# Mutations in a minibinder directed at a Cry22Aa Ig-like domain-containing protein

A surface built from β-strands and loops presents a binder with mixed chemistry. Aromatic and aliphatic side chains lie beside hydroxyls, charges and exposed backbone, and covering the former risks leaving the latter without hydrogen-bond partners. The site considered here belongs to a pesticidal crystal protein Cry22Aa Ig-like domain-containing protein from unclassified Bacteroidota, and the binder is a helical miniprotein of 68 residues. All structures and binding outcomes described are computational predictions, and none comes from an assay.

Target sequence: MKHCFNSFLGCLIVCLMISCNKTEDPSDTIQPFITMKGDNPVWIRVGEAYTEPGAHAWDVNELGDTISISNMLTIDNNVNTDIIGGYRVIYNVKDASGNEAKPVVRNVYVNIF

Starting binder sequence: SYDYDSENEKEFLKVNRELSEVYLKLEKIGDPDVEKAKMLKKALMDNMDNPSAIKAIRLVVKKWKKKL

Folding the sequences together gives this model.
Amino acid sequence: MKHCFNSFLGCLIVCLMISCNKTEDPSDTIQPFITMKGDNPVWIRVGEAYTEPGAHAWDVNELGDTISISNMLTIDNNVNTDIIGGYRVIYNVKDASGNEAKPVVRNVYVNIF
Amino acid sequence: SYDYDSENEKEFLKVNRELSEVYLKLEKIGDPDVEKAKMLKKALMDNMDNPSAIKAIRLVVKKWKKKL
């Protein structure tokens, strides 16, 4: 019996199209922004692990509605905990409309303490 | 911030004050938006030199002020 599949597929496709349209509604003149999780700066003793805490990324429309775009973050993390020094972890995001957030930076210091 | 760093600082201070006022009202009535307001307080600090982020956060605060 194959008759049930066609009806459900049609309904599902329509629902998905409506949902996608709402979530992509443009705040084309409003740039997304980023906020880091955890501390800044971070101090790490040489030889110990660095666990990247991550960040949140937000888009806002003209009505003040917020949309999480954290799934679109890029994190440039070159921290090497075996080498004493200062490192910059750089967070970038571009929304579906192509608007780029101003990059956000976490300073990570690796030292003998 | 090009020529008007003091203009951005004034806007930051205004939005920071208003967001803090909204946060306290949301907390008092137990509105679930209090958690988003807490996140936006941190976002404002992370973006204090970013006029676009401050503008975006102002829009969210404006929406809450109409509700409250």

In the starting model, binder helices 2 and 3 lie against the target, with Leu40, Ala43, Ala53, Ala56 and Ile57 gathered around target Phe33. Binder Lys42, Asp46 and Asn47 hydrogen-bond to the backbone of the same target strand. Each mutant is made from, and compared with, the baseline, meaning the best design up to that point. All mutations are in the binder.

(1) The first mutant combines p.Met39Phe, p.Asp49Asn and p.Leu59Met. Binder Met39 in helix 2 rests against target His56 and Trp58, the backbone of loop residue Asp49 hydrogen-bonds to target Lys102, and Leu59 in helix 3 touches target Ile30. The calculation strongly disfavors the combination. No reliable complex emerges, and the loss cannot be assigned to any one mutation.

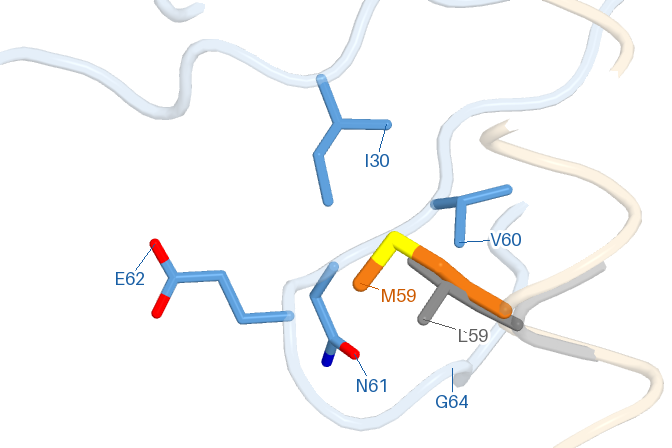
The p.Leu59Met site is shown with the old side chain in gray, the new one in orange, and target Ile30, Val60, Asn61, Glu62 and Gly64 in blue. In every panel, a dashed line is a polar contact in that particular model; a bond that most other predictions lack is treated as absent in the text.

(2) The mutation p.Asn50Asp puts a charge in the loop between helices 2 and 3, where Asn50 lies against target Lys102. This mutant is a far poorer predicted binder, and its position on the target is uncertain. An acid beside a lysine might be expected to help, but proximity alone appears insufficient in this version of the loop.

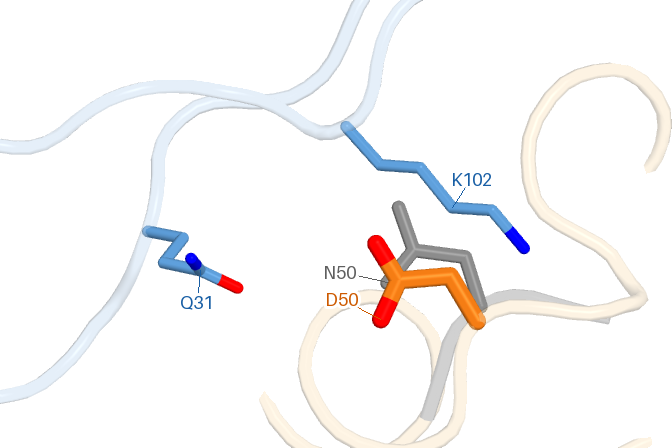
The p.Asn50Asp mutant is overlaid on the baseline pose beside target Gln31 and Lys102.

(3) In helix 2, p.Lys36Glu reverses the charge of a residue that touches and hydrogen-bonds to target Thr66. The mutant outperforms the starting design in silico and becomes the baseline. Glu36 keeps these interactions, while binder Leu40 gains contact with target Trp58 and binder Lys63 bonds to the backbone of target Gly64. A threonine hydroxyl can partner either side chain, so the benefit may come from a small adjustment in how the helices sit.

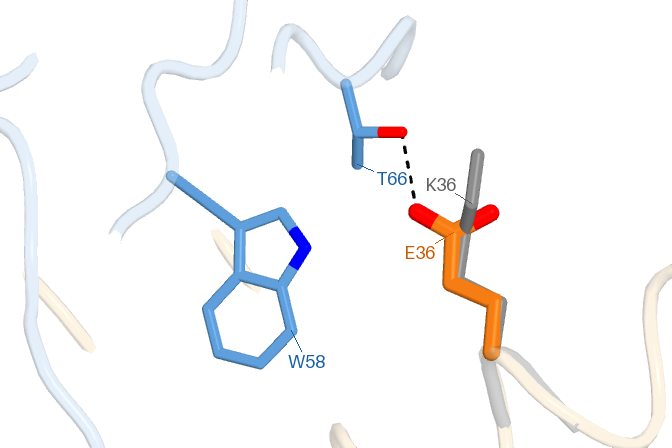
The p.Lys36Glu site appears with target Trp58 and Thr66, with the previous binder superposed on the new pose.

(4) This mutant pairs p.Asp46Ile with p.Ala53Val. Asp46 in helix 2 touches target Thr35 and hydrogen-bonds both to it and to the backbone of target Met36, while Ala53 in helix 3 meets target Phe33. The result is a much poorer predicted binder with no dependable placement. Isoleucine cannot make the aspartate's side-chain hydrogen bonds, and valine may crowd the aromatic ring, so either could be responsible.

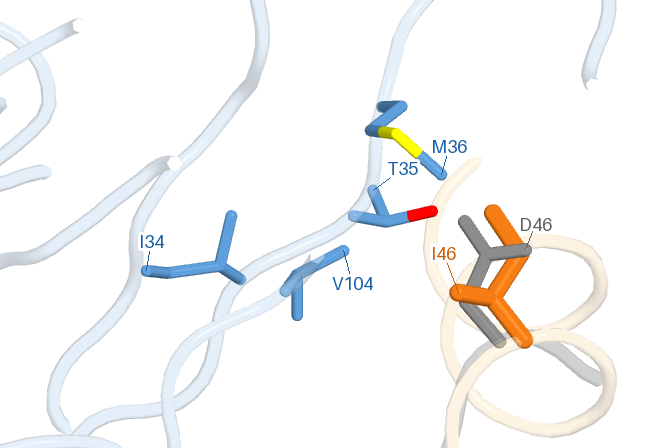
The p.Asp46Ile mutation is placed on the baseline pose among target Ile34, Thr35, Met36 and Val104.

(5) The mutation p.Asn50Asp recurs, now on the baseline carrying Glu36, where Asn50 still adjoins target Lys102. It is disfavored by the calculation. A complex is modelled this time, and binder Leu59 gains contact with target Val60, but Asp50 only leans on target Lys102. The carboxylate may be paying to shed water without gaining a hydrogen bond in return.

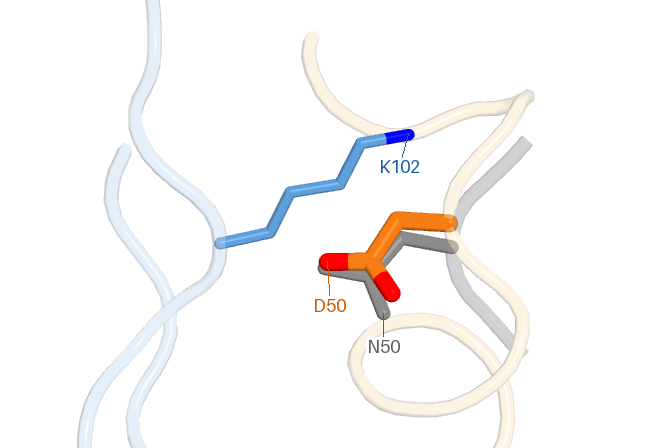
The p.Asn50Asp site is drawn with target Lys102.

(6) With p.Asp46Arg, a long cation replaces the short acid that bonds to target Thr35 and the backbone of target Met36. The mutant underperforms by a wide margin in silico, and no binding mode is predicted with confidence. This single change shows that position 46 is sensitive in its own right. A short acceptor plausibly suits the target strand, which would also fit the isoleucine result.

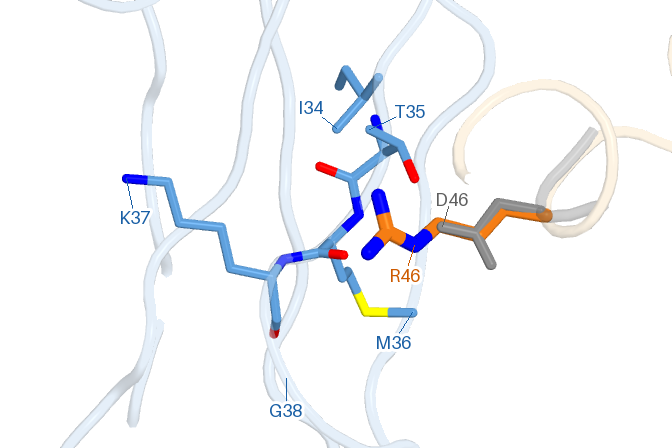
The p.Asp46Arg mutant is superposed on the baseline pose near target Ile34, Thr35, Met36, Lys37 and Gly38.

(7) Here p.Tyr2Phe and p.Asn16Met accompany p.Ser52Asn. Tyr2 near the amino terminus and Asn16 in helix 1 have no persistent target contact, whereas Ser52 in helix 3 touches and hydrogen-bonds to target Gln31. This set is heavily disfavored by the calculation and yields no trustworthy complex. The larger side chain at position 52 is the natural suspect, although it is not tested alone.

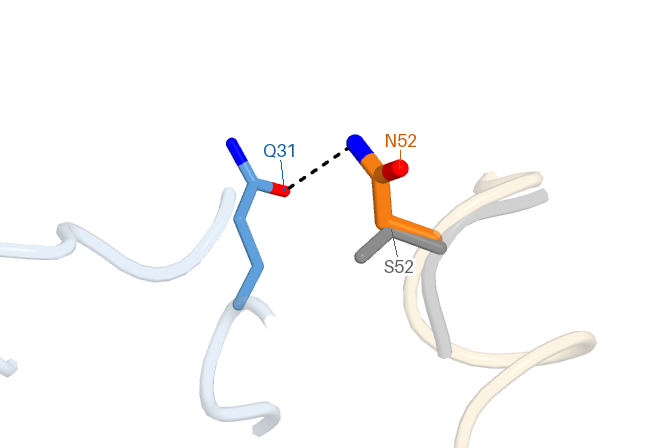
The p.Ser52Asn site is shown next to target Gln31.

(8) The mutations p.Lys42Leu and p.Val60Ser alter helices 2 and 3, respectively. Binder Lys42 bonds to the backbone of target Met36, and binder Val60 sits against target Val60, Gly64 and Thr66. A far poorer predicted binder results, with its orientation unresolved. One change removes a hydrogen-bond donor and the other removes nonpolar surface, and their effects cannot be separated.

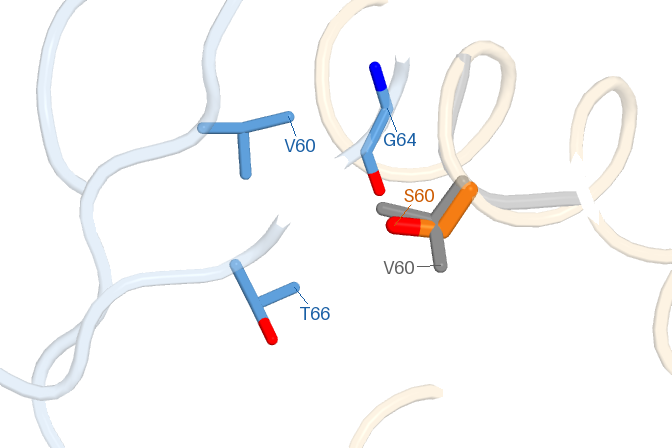
The binder's p.Val60Ser mutation is overlaid on the baseline pose with target Val60, Gly64 and Thr66.

(9) Helix 2 receives p.Glu36Gln, p.Met39Gln and p.Asp46Glu. Binder Glu36 bonds to target Thr66, Met39 lies on target His56 and Trp58, and Asp46 engages target Thr35 and Met36. In silico, the mutant underperforms severely and cannot be placed reliably. Lost charge at position 36, added polarity at 39 and extra length at 46 are all possible causes.

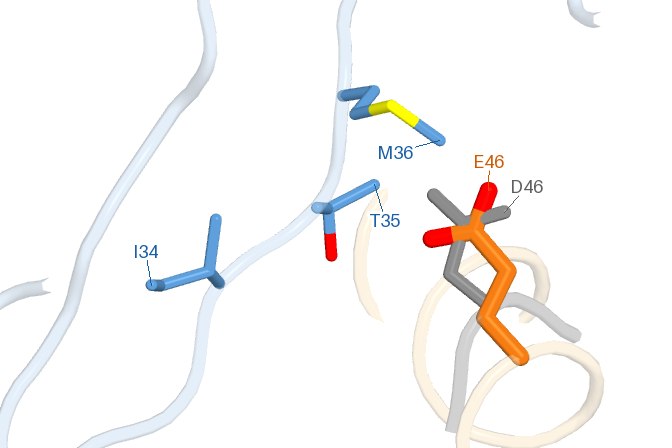
The p.Asp46Glu site appears beside target Ile34, Thr35 and Met36.

(10) This mutant carries p.Tyr2Leu and p.Lys63Leu. Tyr2 has no regular partner on the target, while Lys63 in helix 3 touches target Gly64, bonds to its backbone and forms a salt bridge with target Asp65. The calculation disfavors the pair sharply and gives no convincing complex. Leucine's inability to supply lysine's polar interactions is a likely reason, though an effect from position 2 is not excluded.

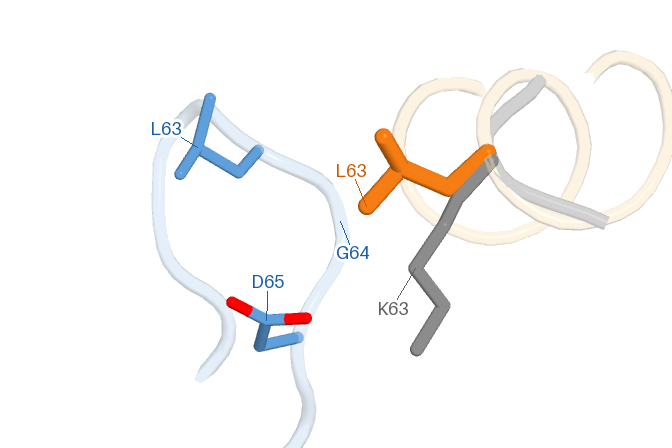
The p.Lys63Leu mutation is set on the baseline pose alongside target Leu63, Gly64 and Asp65.

(11) The mutation p.Asn50Asp is now joined by p.Ser52Gly. In the baseline, Asn50 touches target Lys102 and Ser52 hydrogen-bonds to target Gln31. The double mutant is a better predicted binder, and both changes are carried forward. Gly52 only grazes target Gln31, while Asp50 takes over that hydrogen bond and also bonds to the backbone of target Lys102. Target Thr35 gains contact with binder Met39 and loses its interactions with binder Asp46, and binder Leu40 leaves target Trp58. Since only Gly52 distinguishes this design from mutant 5, removing the serine side chain probably gives the aspartate the room or flexibility to reach its partners.

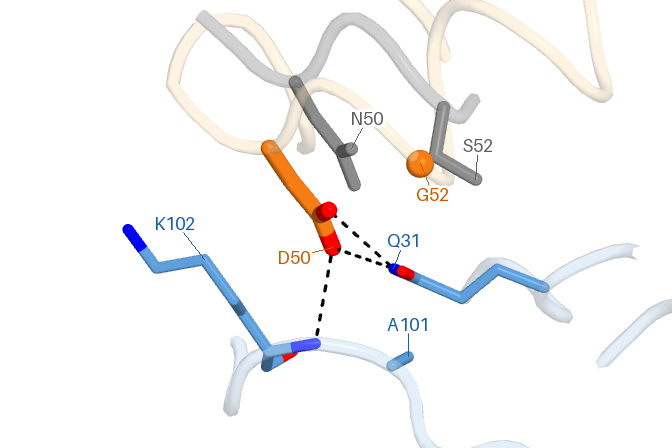
The p.Asn50Asp and p.Ser52Gly sites are shown with target Gln31, Ala101 and Lys102.

(12) The mutation p.Val34Ala shortens a helix 2 residue that makes no sustained contact with the target. It underperforms the baseline in silico. Ala34 likewise stays off the interface, and the contacts do not explain the decline.

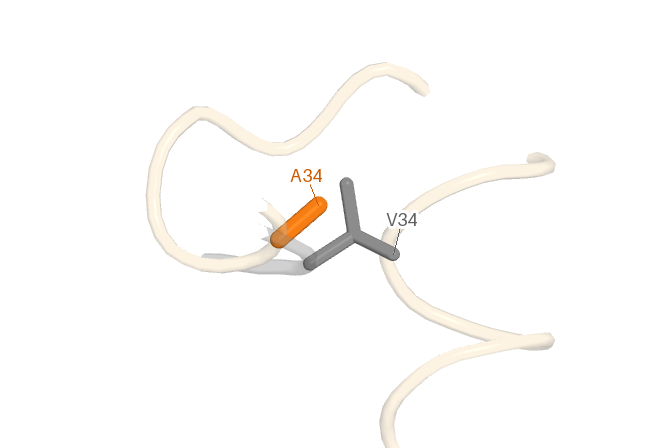
The p.Val34Ala site is shown, with no target residue near enough to draw.

(13) The mutations p.Tyr23Leu and p.Leu24Val in helix 1 come with p.Val61Leu in helix 3. None of the original residues consistently touches the target. The calculation favors this mutant, which becomes the baseline. The new side chains also stay clear of the target, although binder Ala56 regains contact with target Phe33. Altered packing within the binder may support its binding face better, but no single mutation can be credited.

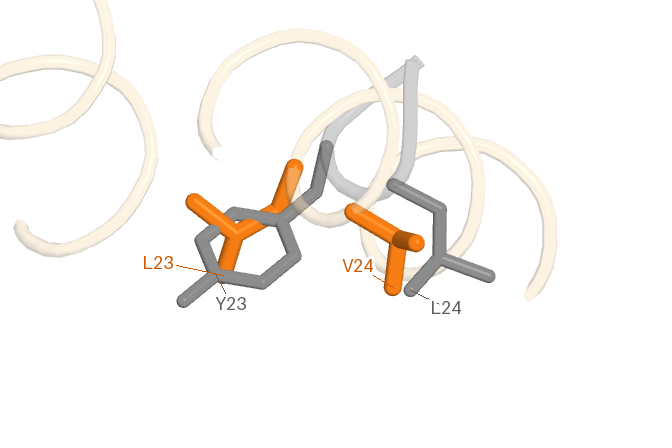
The p.Tyr23Leu and p.Leu24Val sites appear with no target residue in drawing range.

(14) With p.Ala37Val, a β-branched side chain enters helix 2 beside binder Glu36, at a position without lasting target contact. The mutant is a poorer predicted binder. Val37 does not engage the target either, yet binder Glu36 loses its hydrogen bond to target Thr66, Leu59 its contact with target Val60, and Lys63 its bond to the backbone of target Gly64. Losses on both helices suggest that the added bulk shifts their arrangement.

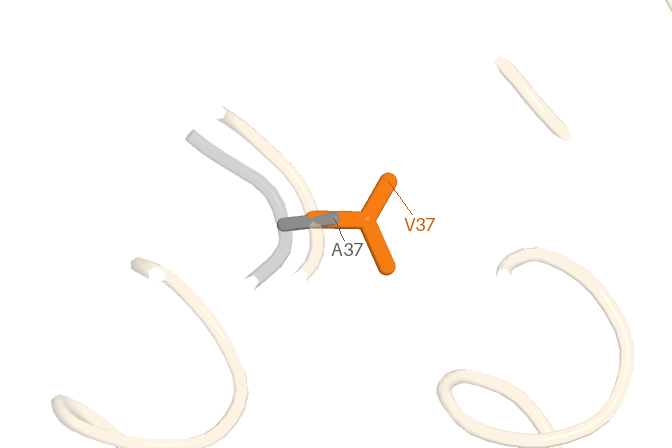
The p.Ala37Val site is drawn without target residues, none being close enough.

(15) The helix 1 mutation p.Asn16Met is made alone, at a residue with no stable target partner. It performs about as well as the baseline in silico and is not retained. Met16 remains off the interface, and binder Ala56 loses contact with target Phe33 at no evident cost. Although the baseline differs, this suggests that the decline of mutant 7 arises from its other mutations.

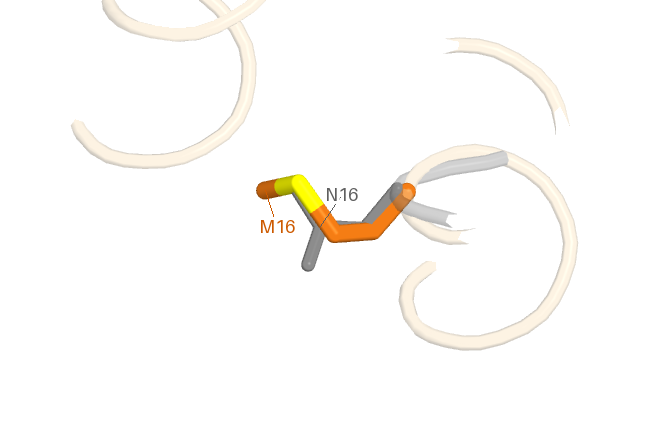
The p.Asn16Met site is shown, too far from the target for any of its residues to appear.

(16) This mutant combines p.Lys41Met in helix 2 with p.Arg58Lys in helix 3. Neither original residue maintains contact with the target. The pair is strongly disfavored by the calculation, leaving the bound arrangement uncertain. Interface contacts offer no explanation, though these residues may matter to the binder's own structure.

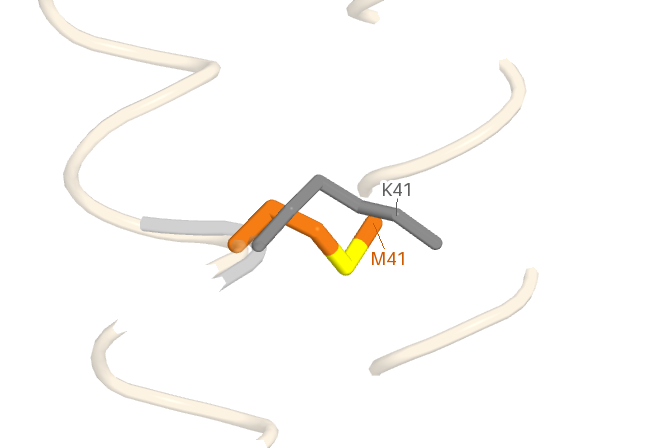
The p.Lys41Met mutation is overlaid on the baseline pose, with no target residue close enough to include.

(17) The mutations p.Glu36Gln, p.Met39Phe and p.Asp50Lys are made together. Binder Glu36 bonds to target Thr66, Met39 lies against target Thr35 and Trp58, and Asp50 bonds to target Gln31 and the backbone of target Lys102. This mutant is a much poorer predicted binder. Gln36 moves to target Trp58, Phe39 spreads over target Phe33, Ile34, Thr35 and Trp58, and Lys50 scarcely reaches the aspartate's former partners. Despite further new contacts, binder Asp46 and Asn47 lose their bonds to the backbone of target Met36 and Ile34. Added packing apparently fails to compensate for the disrupted hydrogen bonds, although the individual contributions are unresolved.

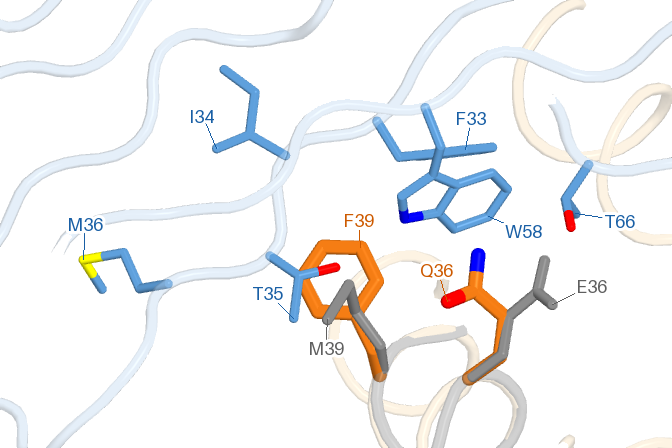
The p.Met39Phe and p.Glu36Gln sites appear with target Phe33, Ile34, Thr35, Met36, Trp58 and Thr66, with the previous binder superposed on the new pose.

The best design overall is mutant 13, a far better predicted binder than the starting design, with a confidently modelled interface. It carries p.Tyr23Leu, p.Leu24Val, p.Lys36Glu, p.Asn50Asp, p.Ser52Gly and p.Val61Leu.

Final binder sequence: SYDYDSENEKEFLKVNRELSEVLVKLEKIGDPDVEEAKMLKKALMDNMDDPGAIKAIRLVLKKWKKKL

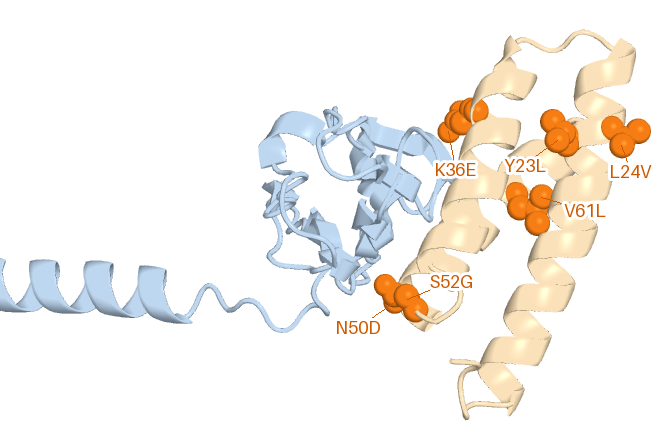
The whole final complex shows the target in pale blue and the binder in pale orange, with side chains that differ from the start as orange spheres.

The predictions favor a nonpolar patch bordered by well-placed hydrogen bonds. In the best model, binder Leu40, Ala43, Ala56 and Ile57 cover target Phe33, and the flexible binder Met39 spans target Thr35 and Trp58. Binder Leu59 and Val60 extend the aliphatic surface toward target Ile30, Val60 and Thr66. Support for these positions comes from modelled contacts and combined mutants, as none is varied alone.

Around this patch, the calculation favors glutamate at binder position 36, facing target Thr66, and the short aspartate at 46, which joins binder Lys42 and Asn47 in bonding to the target backbone. Aspartate at 50 is favored for target Gln31 and Lys102 only when accompanied by glycine at 52, and lysine at 63 appears well suited to target Gly64 and Asp65. The predictions argue against replacing these polar residues with hydrophobic ones, placing a long cation at 46, or gaining packing at the expense of bonds to the target strand. Positions off the interface also need care, since the calculation prefers valine to alanine at binder position 34, alanine to valine at 37, the original Lys41 and Arg58 as a pair, and Leu23, Val24 and Leu61 as a set.